Q: The target is a DUF2283 domain-containing protein from Methanobacterium: MINKKPEKMGMEYDLKNDSLFLYKKDKTNYNESIEIGEDFILDFDENSVPISFEMLDVSKILGVKKFSVKNLKKLSGVIGISKDSIRIKLEFIVPAHREKLKKPVLFEVPNDFNLPNTITNLDLAKA

The starting antibody Fv is: VH: EVQLQQSGPELVKPGASVKMSCKASGYTFTDDDMHWVKQKPGQGLEWIGYIYLGDGDTKYNEKFKGKATLTSDKSSSTAYMELSSLASEDSAVYYCARDEGLIDGAYWGQGTLVTVSA VL: NIMMTQSPSSLAVSAGEKVTMSCKSSQSFQQSKYLLPPIAWYQQKPGQSPKLLIYWGFIRYSGVPDRFTGSGSGTDFTLTISSVQAEDLAVYYCHQGSSGHTFGGGTKLEIK

In silico complex, binder last:
């Protein structure tokens, strides 16, 4: 773990379907996807490194209006893959009633996919 | 692996100001929030504010606006807090605490004792 | 402004006993299958700085023994120490980080 600098991610929010897609802005070589629970899809490159992900039912999961998701102030995360588990930790900062609220989210499943250990830190790219 | 080293104790007169420091060291990502926390003798913890070391942006507890000023020097990995117009109510230990990414308050300094002499 | 109220203010137990302590907030924190509360627990031993034990309500920080468990929902949160050790003598603080930052008043744990 020599370099822990966050990846700067692009974002697309599909308001109609309430889905959030985050992706590396640089060119990537997509290889495969896995589904994590019912609400999260993680995409990998040829080296089994996460390159993008989609979160479903975002406003429902966060307990906020879709407008708050559309106008989120910050998103940071860590995707951790170990021998035993795949853990996705996300922290959303959303506007609500003249305030900014932190919304911590954890997705975790067993690593039944034989994926190598990795840690990917990410931040939503500005502007 | 992050260590926070705070400046030494201060004995000051009422009405004066004091500026204390918190220097970060170790192998970790920089550009996390540095928080400041007050603890009066025998009492609990009270959040003062934070400074984002990446761009110097600050947020304050309303109670401490005008009392505390948070600054930083990114090149030396040092955060500062200045307390103004000191009174006996300001006598306390002041901690700096740093986030580890998504984990708030993962690293704490040893504290700086400020004593305002009557 | 969210207030955090801890109880009891102090307690004493024998080594090996189970301890629970309460933290109540003035506002409810939303929680779901994936959404966790922005609640942390800190330990402050005599003469030492606070140390993080639990974050996001339930997640033990690296190096924290398994005997420490966070639980709760809504306005009611609990720190449990399943088998108290002598070195657990400390004041324990809960904390919310959702809107601003607020600590509870603390619970002092003494070992008989």
């Amino acid at each position: 773990m020599i370099n822990k600098k966050p990846e700067k991610m692009g974002m697309e929010y599909d308001l109609k379907n309430d889905s959030l897609f985050l992706y590396k802005k640089d060119k990537t070589n997509y290889n495969e996807s896995i589904e994590i629970g019912e609400d999260f899809i993680l995409d990998f490159d040829e080296n089994s490194v996460p390159i993008s992900f989609e979160m479903l039912d975002v406003s429902k999961i966060l307990g906020v209006k879709k407008f708050s998701v559309k106008n989120l102030k910050k998103l940071s995360g860590v995707i951790g893959i170990s021998k035993d588990s795949i853990r996705i930790k996300l922290e959303f900062i959303v506007p609500a009633h003249r305030e900014k609220l932190k919304k911590p989210v954890l997705f975790e499943v067993p690593n039944d996919f034989n994926l190598p250990n990795t840690i990917t830190n990410l931040d939503l790219a500005k502007a | 692996e992050v260590q926070l080293q705070q400046s030494g104790p201060e004995l000051v007169k009422p009405g004066a100001s004091v500026k204390m420091s918190c220097k970060a060291s170790g192998y970790t990502f920089t550009d996390d929030d540095m928080h400041w926390v007050k603890q009066k003798p025998g009492q609990g913890l009270e959040w003062i504010g934070y400074i984002y070391l990446g761009d110097g942006d600050t947020k304050y507890n309303e109670k401490f606006k005008g009392k505390a000023t948070l600054t930083s020097d990114k090149s030396s990995s040092t955060a500062y807090m200045e307390l103004s117009s000191l009174a006996s109510e300001d006598s306390a230990v002041y901690y700096c605490a740093r986030d580890e990414g998504l984990i708030d308050g993962a690293y704490w300094g040893q504290g700086t004792l400020v004593t305002v002499s009557a | 402004n969210i207030m955090m109220t801890q109880s009891p203010s102090s307690l004493a137990v024998s080594a090996g006993e189970k301890v629970t302590m309460s933290c109540k907030s003035s506002q409810s924190f939303q929680q779901s299958k994936y959404l966790l509360p922005p609640i942390a627990w800190y330990q402050q031993k005599p003469g030492q700085s606070p140390k993080l034990l639990i974050y996001w309500g339930f997640i033990r920080y690296s190096g924290v023994p398994d005997r420490f468990t966070g639980s709760g929902s809504g306005t009611d949160f609990t720190l449990t120490i399943s088998s108290v050790q002598a070195e657990d003598l400390a004041v324990y603080y809960c904390h919310q980080g959702s809107s601003g930052h607020t600590f509870g008043g603390g619970t002092k744990l003494e070992i008989k």

Where do they meet?

A: Light CDR1 pairs backbones with target Pro104 and Leu106, light CDR3 does so with target Lys102, and heavy Leu102 rests on the target's strands. All structures and binding changes here are computed, not measured. Numbering is sequential along each chain; binder residues are marked heavy or light, and unmarked residues are the target's.

Q: Heavy Gly101 has no stable contact, and light Pro37 grazes Pro104. What happens to affinity with proline in place of heavy Gly101 and alanine in place of light Pro37?

A: Predicted affinity rises, and this candidate becomes the parent sequence. The contacts don't explain why: neither position gains any, and light Gln30 loses a hydrogen bond to Gly63.

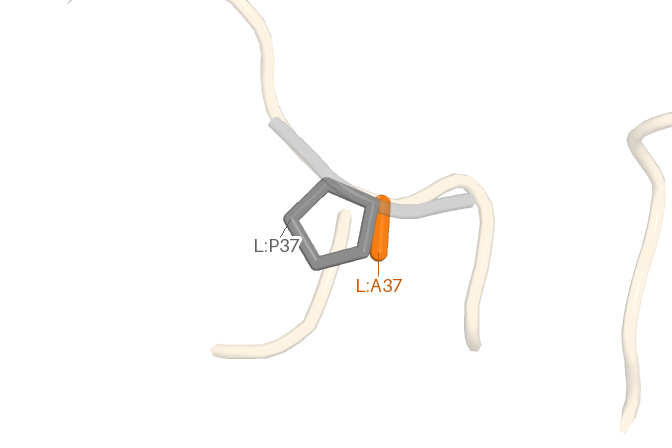
Alanine (orange) in place of light Pro37 (gray), with no target residue (blue in close-ups) near enough to draw. Each close-up shows one of several predicted models, with close polar atoms joined by dashes; only those that persist from model to model count as bonds in the text.

Q: Heavy Phe29 touches Lys4, while heavy Leu102 covers Ser76 to Val78, Lys89 and Glu91. Is leucine in place of heavy Phe29, with aspartate in place of heavy Leu102, an upgrade or a downgrade?

A: A predicted downgrade. The new leucine makes no lasting contact. The aspartate forms a salt bridge with Lys89 but packs only against Val78, so the charge pair may not repay the lost packing.

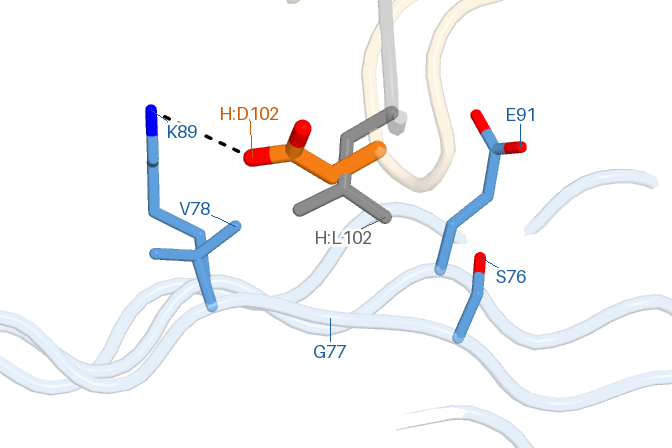
Aspartate in place of heavy Leu102, beside Val78 and Lys89.

Q: Heavy Tyr27 brushes Lys4 and Lys5, and heavy Phe29 meets Lys4. Good or bad for binding: asparagine and glycine in their respective places?

A: Neither, by prediction, so the parent sequence stays. The asparagine sits clear and the glycine skims Asn3, suggesting that aromatic contact with the target's N-terminus matters little.

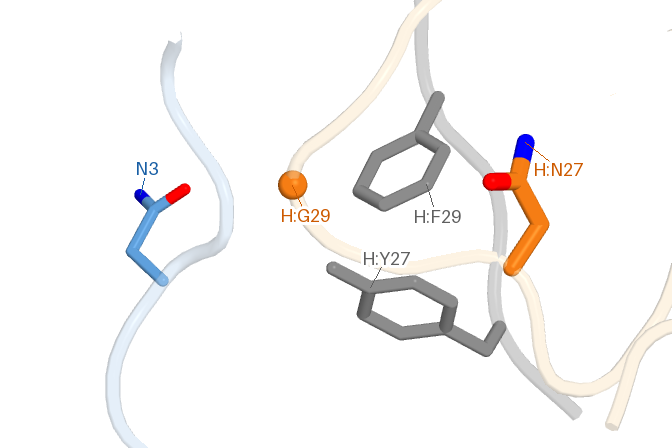
Asparagine and glycine in place of heavy Tyr27 and heavy Phe29, near Asn3, with the old binder overlaid on the new pose.

Q: Light Leu35 lies against Leu62, Lys103 and Pro104, and light Pro38 against Pro104. Would isoleucine in place of light Leu35 and lysine in place of light Pro38 give me a better binder?

A: No, a far worse one is predicted. The lysine pairs with Glu91, but the isoleucine keeps only Leu62, and light CDR3 loses its hydrogen bonds to Lys102 and Glu99. Reshaping CDR1 may unsettle its neighbor.

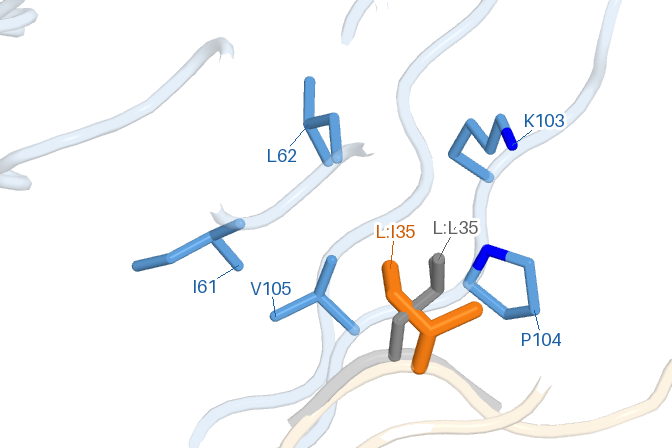
Isoleucine in place of light Leu35, near Leu62, Lys103 and Pro104.

Q: Light Ser32 just reaches Ile61, as light Gly97 does Lys102. What happens to affinity with glycine in place of light Ser32 and serine in place of light Gly97?

A: Computed affinity rises, and both mutations are kept. The glycine has no firm contact, while the serine settles against Lys102, possibly steadying light CDR3 along that strand.

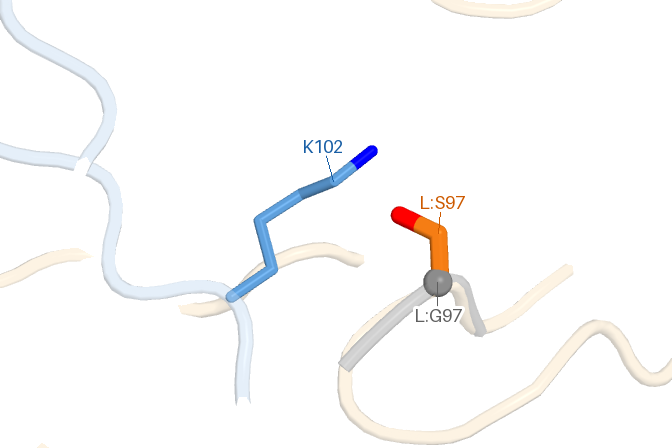
Serine in place of light Gly97, beside Lys102.

Q: Heavy Asp104 forms a salt bridge with Lys102, and light Pro38 rests on Pro104. Is glutamate in place of each an upgrade or a downgrade?

A: A large predicted downgrade. No reliable pose emerges, so contacts cannot explain it. Losing proline's hold on the loop's shape is one possibility.

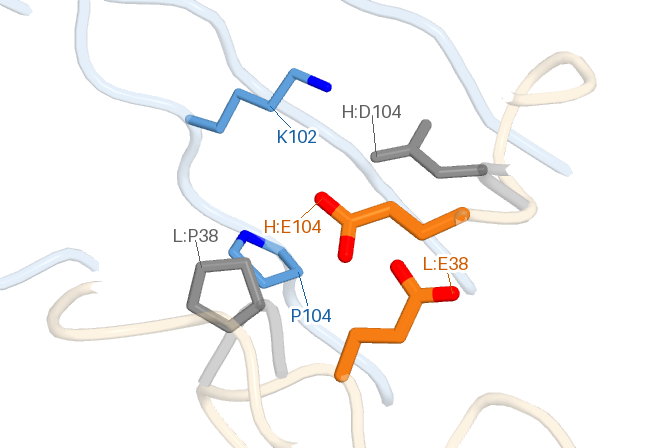
Glutamates in place of heavy Asp104 and light Pro38, with Lys102 and Pro104.

Q: Good or bad: proline in place of heavy Leu53, a CDR2 residue without stable contact, and alanine in place of light Pro38, against Pro104?

A: Very bad, in the prediction, and again the pose is uncertain. Suspicion falls on losing light Pro38, though the added proline could also distort heavy CDR2.

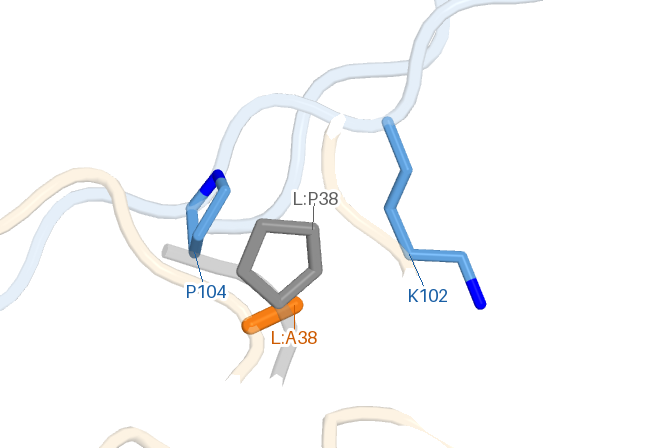
Alanine in place of light Pro38, with Lys102 and Pro104.

Q: Heavy Asp104 pairs with Lys102, and light Gly32 holds nothing steadily. Would glycine in place of heavy Asp104 and asparagine in place of light Gly32 give me a better binder?

A: Yes, a better one is predicted, and it becomes the parent sequence. The asparagine hydrogen-bonds to Ile61's backbone. Heavy Asp99 takes over the Lys102 salt bridge, and heavy Leu102 adds Leu90 packing and a backbone hydrogen bond with Glu91. The glycine may let heavy CDR3 settle closer, but either mutation could be responsible.

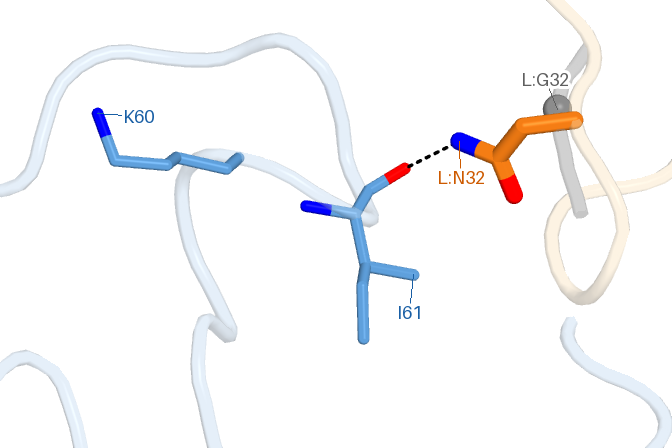
Asparagine in place of light Gly32, beside Lys60 and Ile61.

Q: Heavy Leu102 spans Ser76 to Val78 and Lys89 to Glu91; light Trp56 covers Lys89, Glu91 and Pro104. What happens to affinity with valine and asparagine in their respective places?

A: Predicted affinity holds steady, and neither is kept. Valine retains most of the packing, while asparagine keeps only Pro104. Heavy Asp99 loses its salt bridge, perhaps offset by a new hydrogen bond from light Ser97 to Lys102.

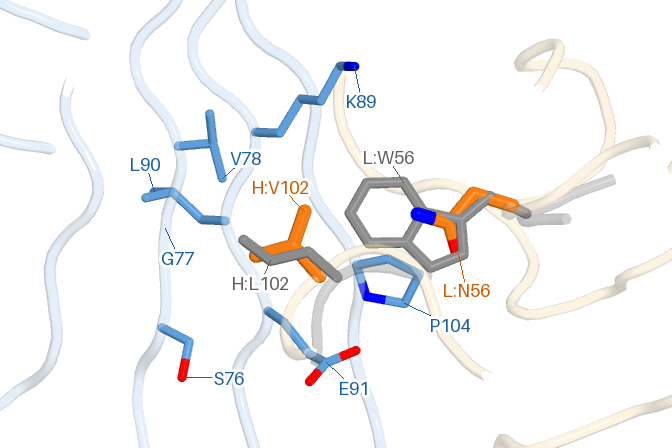
Valine in place of heavy Leu102 and asparagine in place of light Trp56, around Val78, Lys89 and Pro104.

Q: Light Leu35 touches Leu62, Lys103 and Pro104; light Leu36 touches Leu106 and pairs backbones with Pro104. Are isoleucine and threonine in their respective places an upgrade or a downgrade?

A: A computed downgrade. Isoleucine shifts to Ile61 and Leu62, and threonine keeps the backbone bond but loses Leu106. Together they probably loosen the loop's grip on the strand.

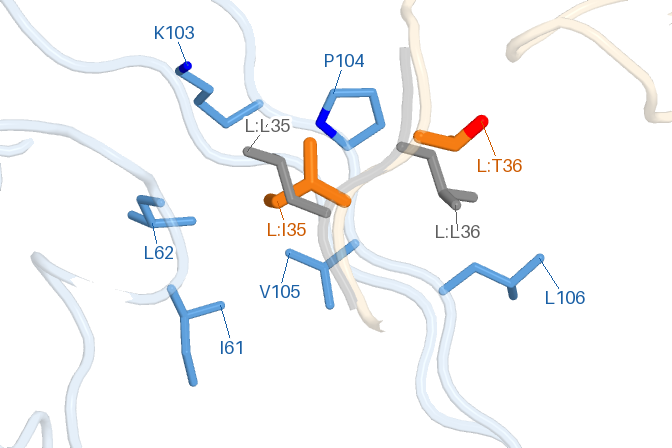
Isoleucine and threonine in place of light Leu35 and light Leu36, near Leu62, Pro104 and Leu106.

Q: Good or bad: phenylalanine in place of light Trp56, over Lys89, Glu91 and Pro104, plus isoleucine in place of light Ser98, backbone-paired with Lys102?

A: Neither, as modelled, so the parent sequence stands. Phenylalanine gives up Glu91, while isoleucine preserves the backbone bond and reaches Leu101. The changes may cancel.

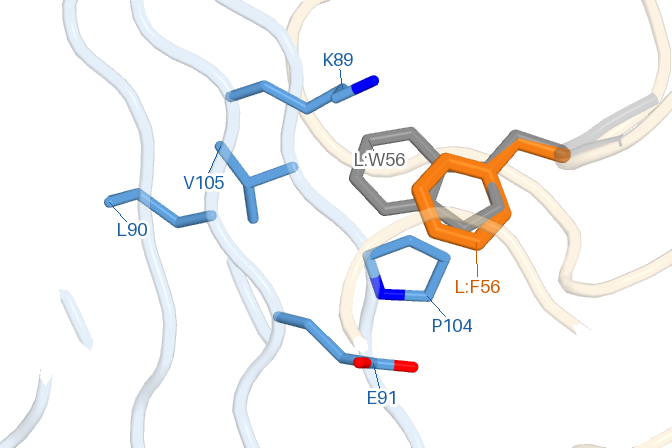
Phenylalanine in place of light Trp56, near Lys89, Glu91 and Pro104.

Q: Light Leu35 still meets Leu62, Lys103 and Pro104, and light Phe58 grazes Leu106. Would proline in place of each give me a better binder?

A: No, a worse one is expected. Light Pro35 packs only against Ile61, and light Pro58 has no stable contact. Proline likely lacks leucine's reach and may strain either loop.

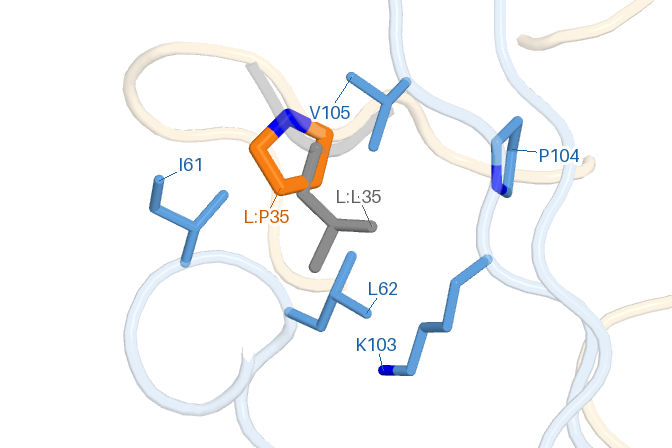
Proline in place of light Leu35, near Ile61, Leu62 and Pro104.

Q: Light Asn32 hydrogen-bonds to Ile61's backbone, and light Ser99 to Glu99. What happens to affinity with tryptophan and histidine in their respective places?

A: Predicted affinity falls. Tryptophan leans on Lys60 and Ile61, and histidine on Leu101, but both hydrogen bonds vanish, as does heavy Leu102's with Glu91. Bulk seems a poor substitute for those bonds.

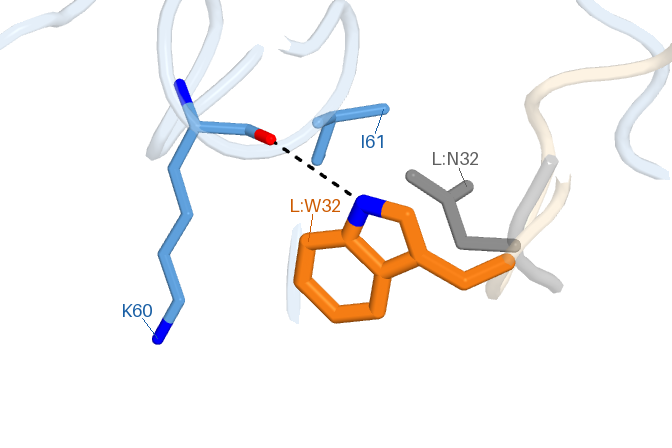
Tryptophan in place of light Asn32, beside Lys60 and Ile61.

Q: Heavy Leu102 covers the strands around Val78 and Lys89, and light Leu36 holds Pro104 and Leu106. Is phenylalanine in place of each an upgrade or a downgrade?

A: A large predicted downgrade. Light Phe36 adds packing against Pro104, but heavy Phe102 loses Lys89, Leu90 and the Glu91 hydrogen bond, and heavy Asp99 loses its salt bridge. Either ring may be too bulky.

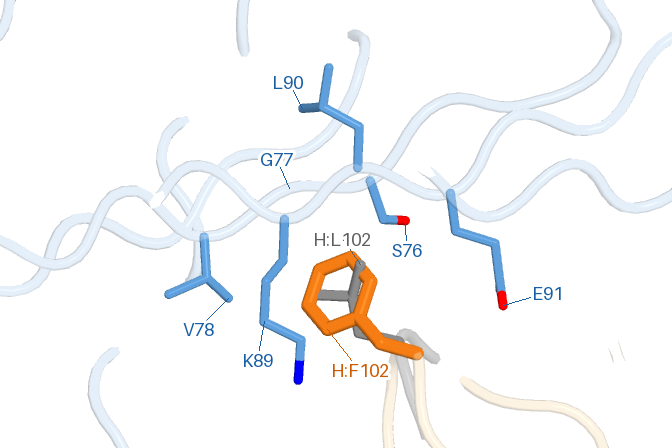
Phenylalanine in place of heavy Leu102, near Val78, Lys89 and Glu91.

Q: Good or bad: phenylalanine in place of light Leu36, by Pro104 and Leu106, with arginine in place of light Ala37, which skims Pro104?

A: Very bad, by prediction. Phenylalanine keeps the old contacts and adds Pro104 packing, while arginine hardly engages, so contacts don't explain it. Light Phe36 is suspect, being shared with the previous candidate, but is not tested alone.

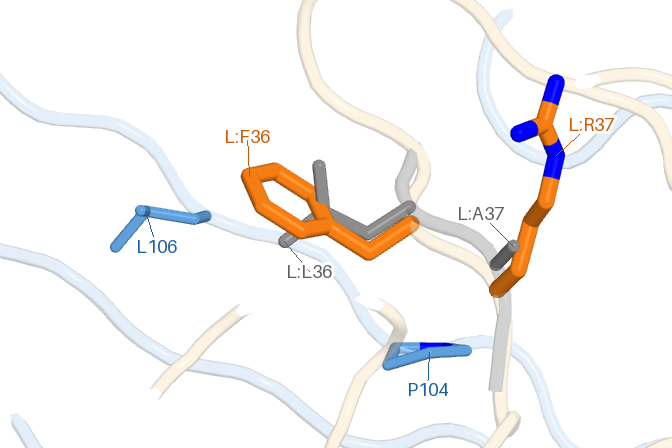
Phenylalanine and arginine in place of light Leu36 and light Ala37, beside Pro104 and Leu106.

Q: Heavy Asp31 brushes Lys74, and heavy Tyr50 brushes Lys100. Would isoleucine and phenylalanine in their respective places give me a better binder?

A: No, an equivalent one is predicted, and neither is kept. Isoleucine gains a backbone hydrogen bond with Lys74, and phenylalanine sits clear. Both positions appear peripheral.

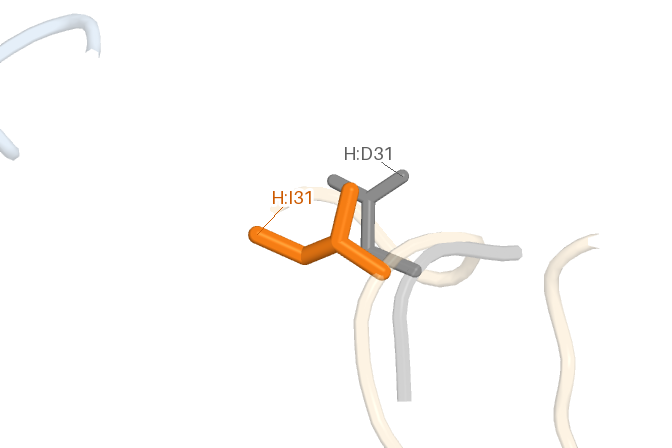
Isoleucine in place of heavy Asp31, with no target residue near enough to draw.

Q: Which design is best overall?

A: The one carrying heavy Pro101, heavy Gly104, light Asn32, light Ala37 and light Ser97. It is predicted to bind far better than the start, with a confidently modelled interface: VH: EVQLQQSGPELVKPGASVKMSCKASGYTFTDDDMHWVKQKPGQGLEWIGYIYLGDGDTKYNEKFKGKATLTSDKSSSTAYMELSSLASEDSAVYYCARDEPLIGGAYWGQGTLVTVSA VL: NIMMTQSPSSLAVSAGEKVTMSCKSSQSFQQNKYLLAPIAWYQQKPGQSPKLLIYWGFIRYSGVPDRFTGSGSGTDFTLTISSVQAEDLAVYYCHQSSSGHTFGGGTKLEIK

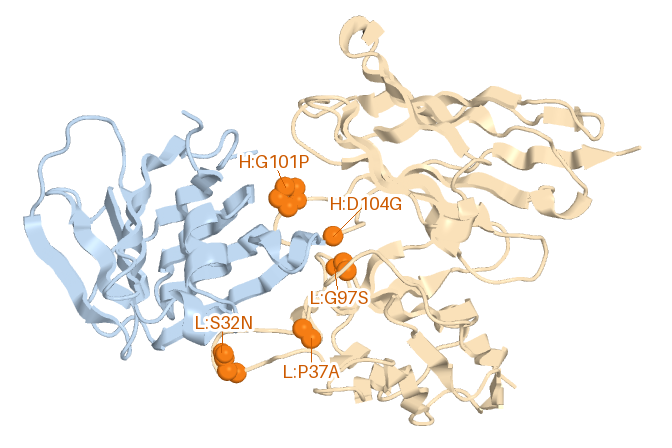
The final complex, with the target pale blue, the binder pale orange and the changed side chains as orange spheres.

Q: What does this target want from a binder?

A: The predictions favor backbone pairing along Lys102 to Leu106 by light Tyr34, light Leu36 and light Ser98, supported by light Leu35 and light Pro38. They favor a modest aliphatic side chain at heavy 102, small hydrogen-bonding residues at light 32 and light 99, and an acidic partner for Lys102. Light 56 and heavy CDR1 look more tolerant.

They disfavor replacing light Pro38 or the leucines at light 35 and light 36, and putting aspartate or phenylalanine at heavy 102. Since the mutations come in pairs, each single-position preference remains an inference.